The target was an AraC/XylS-type helix-turn-helix domain protein from Paenibacillus: MTGQSSLRRSIEQSVVPALSARDRFRLVIRYMEDNMGEKLTRQQLAGLLFLHPSYFNRAFKQVYGMSSIQMLRTLRLRRAVQLLEESDHTLEQIAAACGFGEANYFNKVFKERAGQTPGEYRNRMNLNRSVNE

The starting binder was a nanobody, numbered here sequentially along its chain: QVQLQESGGGLVQPGGSLRLSCAASGSSFILSDVGWYRQPPGKQREWVATIDFFGEATYADSVKGRFAISRDNAKNTVYLQMNDLKPEDTAVYYCNAELGSRESWGQGTQVTVSS

Predicted starting complex, target first:
Amino acid sequence: MTGQSSLRRSIEQSVVPALSARDRFRLVIRYMEDNMGEKLTRQQLAGLLFLHPSYFNRAFKQVYGMSSIQMLRTLRLRRAVQLLEESDHTLEQIAAACGFGEANYFNKVFKERAGQTPGEYRNRMNLNRSVNE
Amino acid sequence: QVQLQESGGGLVQPGGSLRLSCAASGSSFILSDVGWYRQPPGKQREWVATIDFFGEATYADSVKGRFAISRDNAKNTVYLQMNDLKPEDTAVYYCNAELGSRESWGQGTQVTVSS
Repeated sequence: MTGQSSLRRSIEQSVVPALSARDRFRLVIRYMEDNMGEKLTRQQLAGLLFLHPSYFNRAFKQVYGMSSIQMLRTLRLRRAVQLLEESDHTLEQIAAACGFGEANYFNKVFKERAGQTPGEYRNRMNLNRSVNE
Repeated sequence: QVQLQESGGGLVQPGGSLRLSCAASGSSFILSDVGWYRQPPGKQREWVATIDFFGEATYADSVKGRFAISRDNAKNTVYLQMNDLKPEDTAVYYCNAELGSRESWGQGTQVTVSS
């Protein structure tokens, strides 16, 4: 067992390249996914990689085409879409779970990005399911 | 609801290059995963490449190293850079955007690789 574990680890190390900037930033994105219900600041996110916030912002945007805070908002909205489709949670519950805080703010941000309110989105999804059933 | 329009297709000689564009209208583009598919003459549509909303790209084996997918969220556009084109790359190319259970397709753009 020891020999096989050592071999597997050697193979994994030889196949996986040294961490790129993108790989390091994926760790930050995973942190966002795991903690999106909490308040997350640019300083906290940069701190995960021991980077100055100004450098982190520029490098992150260069890799992903958006700032880390914009990415966090996108992740929150994507989780909200999942909850709207797959749960009976109220809009208030979804706003809290996704890190938007109040439902009014959630409604505004969701409409701005998705083109309709969360309630309108859910209603269309329920209507489509009813038609298909 | 996302509406998609492909452009950039055309006739090119083997070894040449083209860049396809998939322009999106609608406010949900940045939340979407976007893929390129192609339908060769007389064959079924096949997957070519995907870029998720993070910007992570994956490719079919037949195009790895020759094609590059990218996205510009500010312009609501996804690109497919096709290099070292071969006759077998001849197809109608379609883009596809996926969000949750919803999916949108463009109308397609013709790419023809012939000498």

The target site was largely helical, mixing nonpolar residues such as M71, L75 and V81 with charged ones such as R22, R78, E85 and R113. All structures and binding changes below came from computation, and none was measured. The starting nanobody, the first running best, could not be placed reliably on the target.

The first design, F53→E in the binder's CDR2, was a predicted loss for binding. It traded an aromatic ring for a negative charge, but with neither version reliably placed, no contact could explain the result.

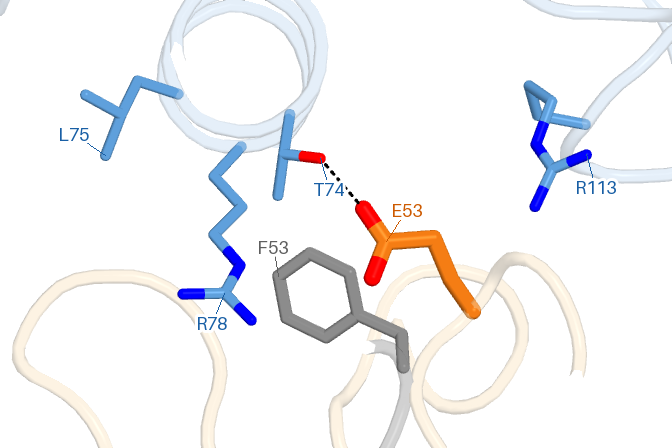
F53→E with target T74, L75, R78 and R113, showing the old side chain in gray, the new in orange and the target's residues in blue. The close-ups each come from a single predicted structure, whose polar contacts are dashed; the discussion ignores those that don't recur across predictions.

Versus the running best, the design with I30→P in CDR1 and R102→K in CDR3 was probably the weaker binder. Proline restricts the backbone, while lysine keeps arginine's charge. The pose stayed uncertain, and the two effects could not be separated.

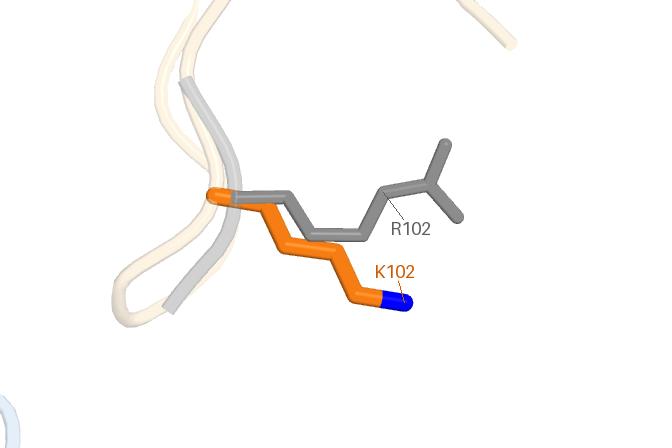
R102→K, with the old binder laid onto the new pose and no target residue near enough to draw.

Given I30→M in CDR1 and G100→A in CDR3, the next design was expected to fall short of the running best. Methionine is more flexible than isoleucine and alanine less so than glycine, but there was still no dependable interface to interpret.

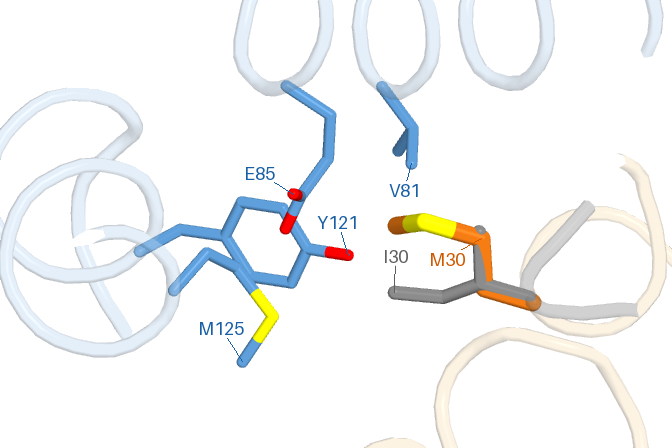
I30→M with target V81, E85, Y121 and M125, the old binder laid onto the new pose.

D33→T in CDR1 was a computed loss for binding. It removed a negative charge, and the binder's position remained unresolved.

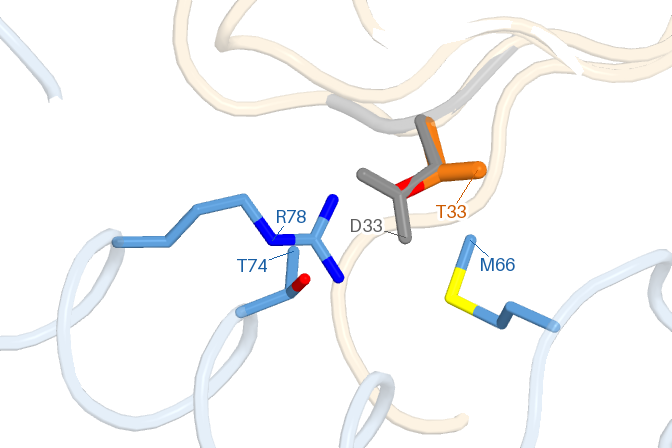
D33→T with target M66, T74 and R78, the old binder laid onto the new pose.

The design with F54→Q in CDR2 was predicted to be the stronger binder. The nanobody now took a defined pose, with Q54 resting against the target's M71. Glutamine can pack through its methylene groups while leaving a polar tip in water, which may have suited this spot better than a ring. This design became the running best.

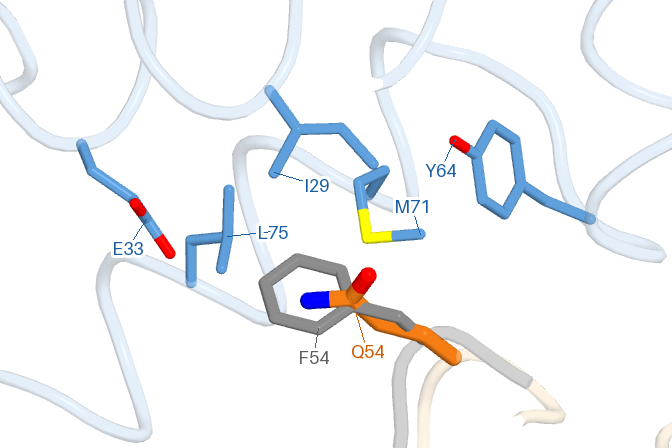
F54→Q with target I29, E33, Y64, M71 and L75.

Given D33→E in CDR1, the design was expected to bind less well than the running best. Both acids formed a salt bridge with the target's R78, and binder L31 gained packing against that arginine. The contacts showed no obvious defect, though aspartate's shorter reach may have fitted the spacing better.

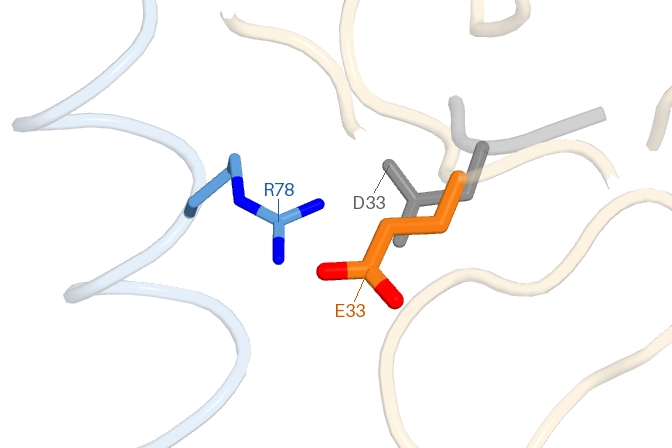
D33→E with target R78.

Together, S27→Q in CDR1 and L99→N in CDR3 were a large predicted loss. Binder S27 had hydrogen-bonded to the backbone of target E112 and R113 and lain against R113, while binder L99 had packed on target V81. With the serine lengthened and the leucine made polar, the pose became unreliable. Either edit could have been responsible.

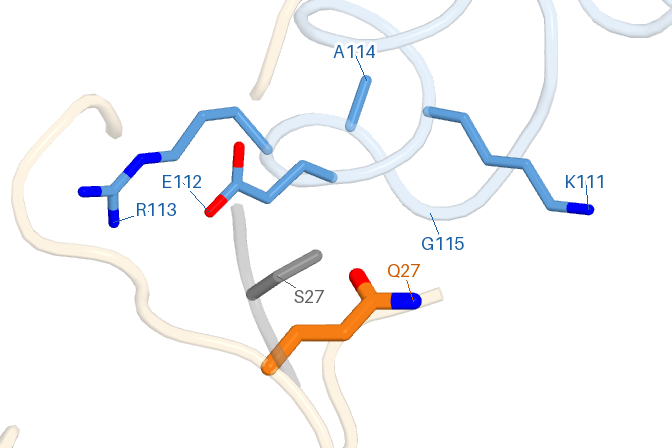
S27→Q with target K111 through G115, the variant laid onto the earlier design's pose.

The design with S32→Y in CDR1 and S101→R in CDR3 was modelled as much the stronger binder. Position 32 only grazed the target's R78, before and after. Position 101 kept its backbone hydrogen bond to target E85, while the serine's side-chain bond gave way to arginine packing. Binder S28 lost contact with target A114. A positive charge near E85 plausibly helped, although no salt bridge appeared and neither edit was tested alone. Both were carried into the new running best.

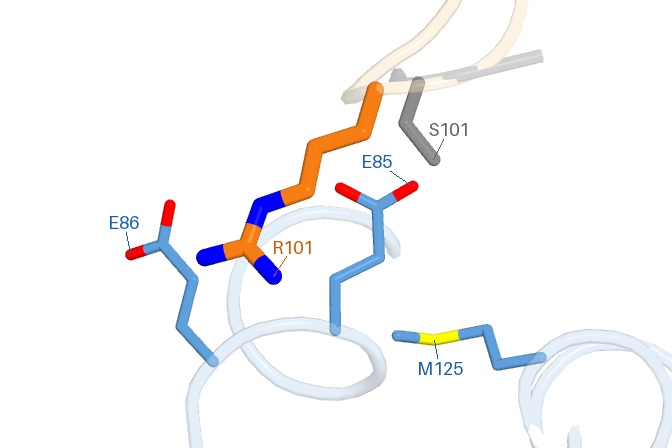
S101→R with target E85, E86 and M125.

Given R101→Y in CDR3, the design was expected to fall far short of the running best. Tyrosine kept the backbone bond and packing at target E85 and also reached M125, while binder S27 shifted its hydrogen bond from the backbone of target R113 to that of E112. The added packing evidently did not compensate, suggesting that charge mattered more than bulk beside the target's E85 and E86.

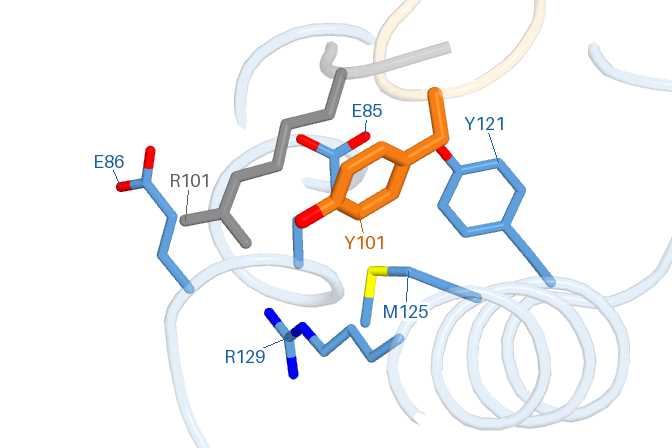
R101→Y with target E85, E86, Y121, M125 and R129.

F53→I in CDR2 was a predicted loss for binding. The phenylalanine had lain across target M71, T74, L75 and R78, whereas isoleucine reached only R78. Binder Q54 gained contact with target I29, but S27 lost its bond to the R113 backbone. With glutamate also disfavored here, the patch seemed to need a broad nonpolar ring.

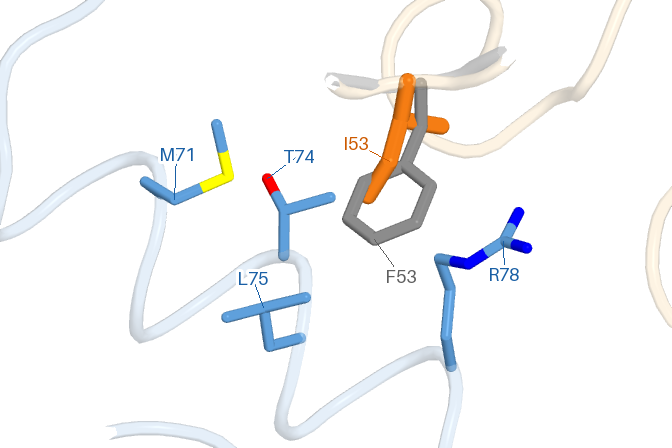
F53→I with target M71, T74, L75 and R78.

Versus the running best, the design with Y32→D in CDR1 was probably a far weaker binder. Aspartate, like tyrosine, only brushed the target's R78 and made no salt bridge. Elsewhere, binder S27 lost its bond to the target's R113 backbone, and binder R102 left target Y121. Position 32 may therefore have acted indirectly, by supporting the shape of the loops.

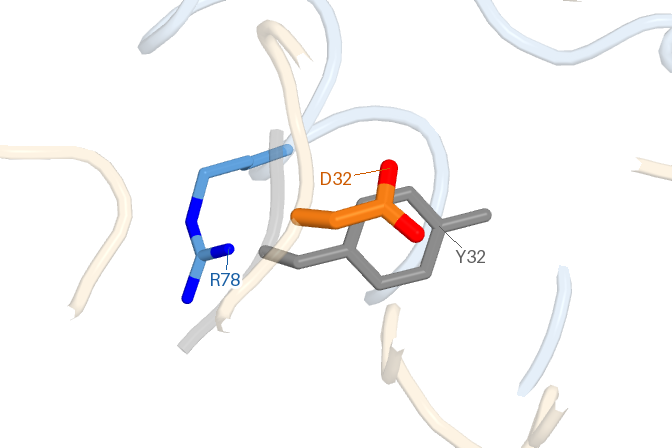
Y32→D with target R78.

Given S28→F in CDR1, the design was expected to fall well below the running best. Serine had packed on target R113 and shared a backbone-to-backbone hydrogen bond with it. Phenylalanine packed on R113 and A114 but lost that bond, and binder L31 moved off both residues onto R78. The ring apparently crowded a closely fitted loop.

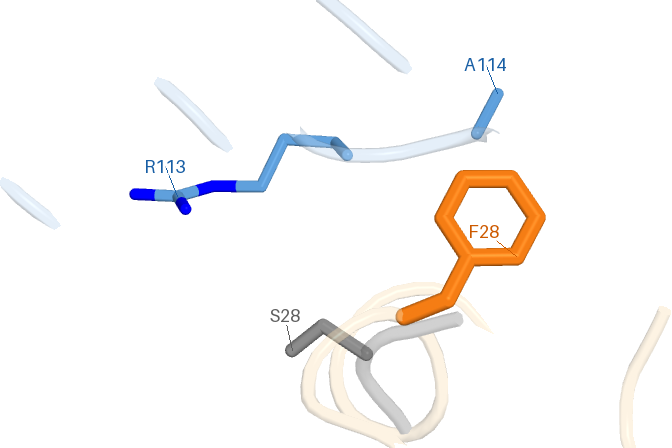
S28→F with target R113 and A114.

L99→A in CDR3 was a large computed loss. Shortening the side chain that had packed on target V81 left the binder without a reliable pose. Since the earlier design containing N99 had done likewise, leucine's nonpolar bulk probably served as an anchor.

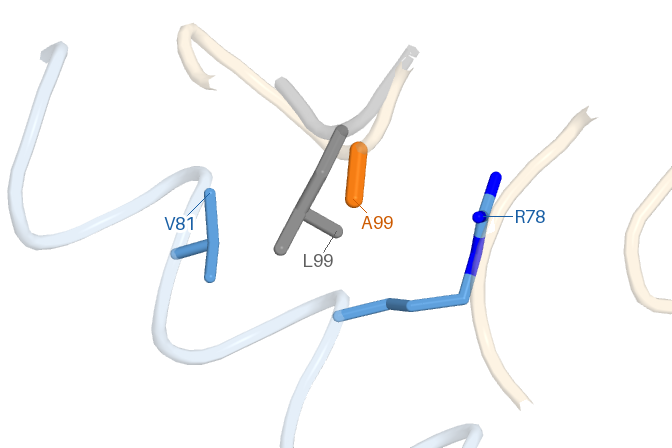
L99→A with target R78 and V81, the variant laid onto the earlier design's pose.

The design with G55→N in CDR2 was predicted to bind more strongly than the running best. Glycine had made only glancing contact with target R22. Asparagine hydrogen-bonded to R22 through its backbone, bonded to the backbone of target V63 and packed on Y64. Its short amide seemed well matched to these exposed polar groups, and this design became the running best.

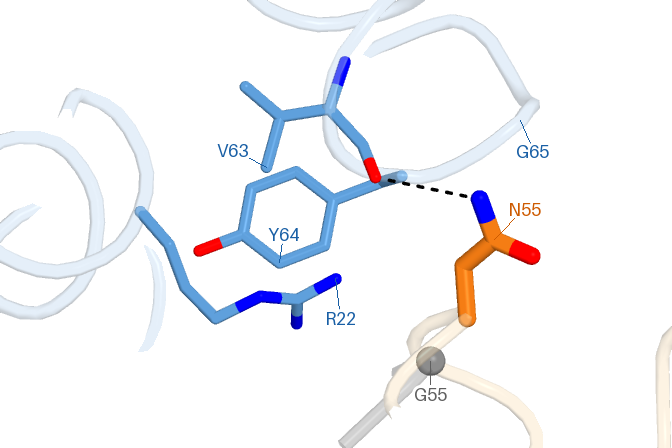
G55→N with target R22, V63, Y64 and G65.

Given S28→N in CDR1, the design was expected to roughly equal the running best. Unlike phenylalanine, asparagine preserved both the backbone bond and the packing at target R113, suggesting that a compact side chain was enough. Binder R102 also picked up contact with target M125, but the edit was not kept.

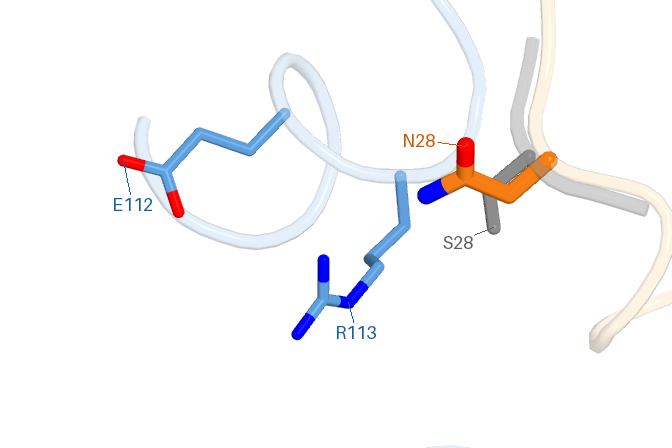
S28→N with target E112 and R113.

Together, D33→E in CDR1 and R102→V in CDR3 were a large predicted loss. The salt bridge to target R78 survived. Valine still packed on target Y121 and removed a positive charge close to target R124, which might have seemed helpful. These contacts did not explain the drop, and because D33→E had already been unfavorable alone, valine's share was uncertain.

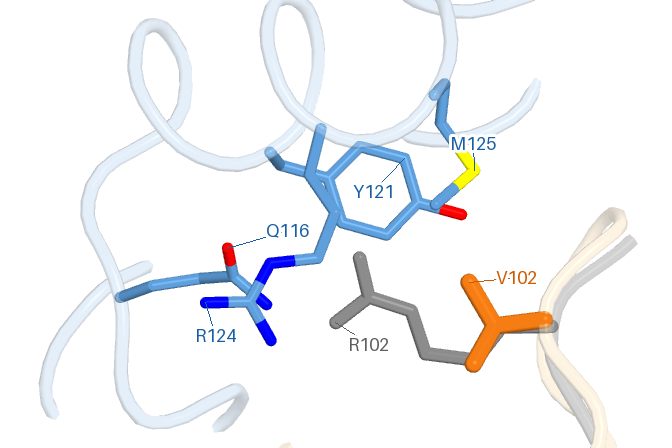
R102→V with target Q116, Y121, R124 and M125.

The best design overall carried S32→Y, F54→Q, G55→N and S101→R. It had a confidently modelled interface and was predicted to bind far better than the start: QVQLQESGGGLVQPGGSLRLSCAASGSSFILYDVGWYRQPPGKQREWVATIDFQNEATYADSVKGRFAISRDNAKNTVYLQMNDLKPEDTAVYYCNAELGRRESWGQGTQVTVSS

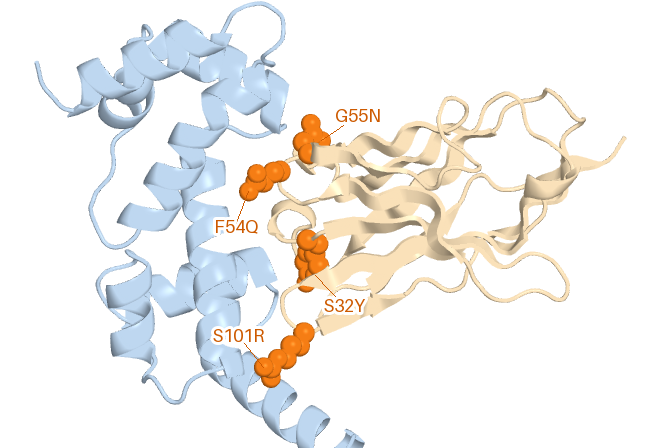
The whole final complex, with the target pale blue, the binder pale orange and side chains that differ from the start as orange spheres.

For this target, the predictions favored nonpolar anchors bordered by well-fitted polar groups. The anchors were the binder's aromatic F53 on the target's M71, T74, L75 and R78, and its aliphatic L99 on V81. Binder L31, though never varied, also packed on target T74, L77, R113 and A114. In CDR1, the favored pattern was compact polar residues at 27 and 28 against the target's R113 backbone, tyrosine at 32, and aspartate at 33 paired with target R78. In CDR2, it was amides at 54 and 55 beside target R22, Y64 and M71. In CDR3, it was arginine at 101 beside target E85, with R102 retained against Y121.

The predictions argued against shrinking the anchors at 53 and 99 or making them polar, placing a ring at 28 or 101, putting an acid at 32, and lengthening or neutralizing the acid at 33. Extra packing alone did not reliably improve predicted binding, particularly when CDR1's hydrogen bonds to the target's R113 backbone were disturbed.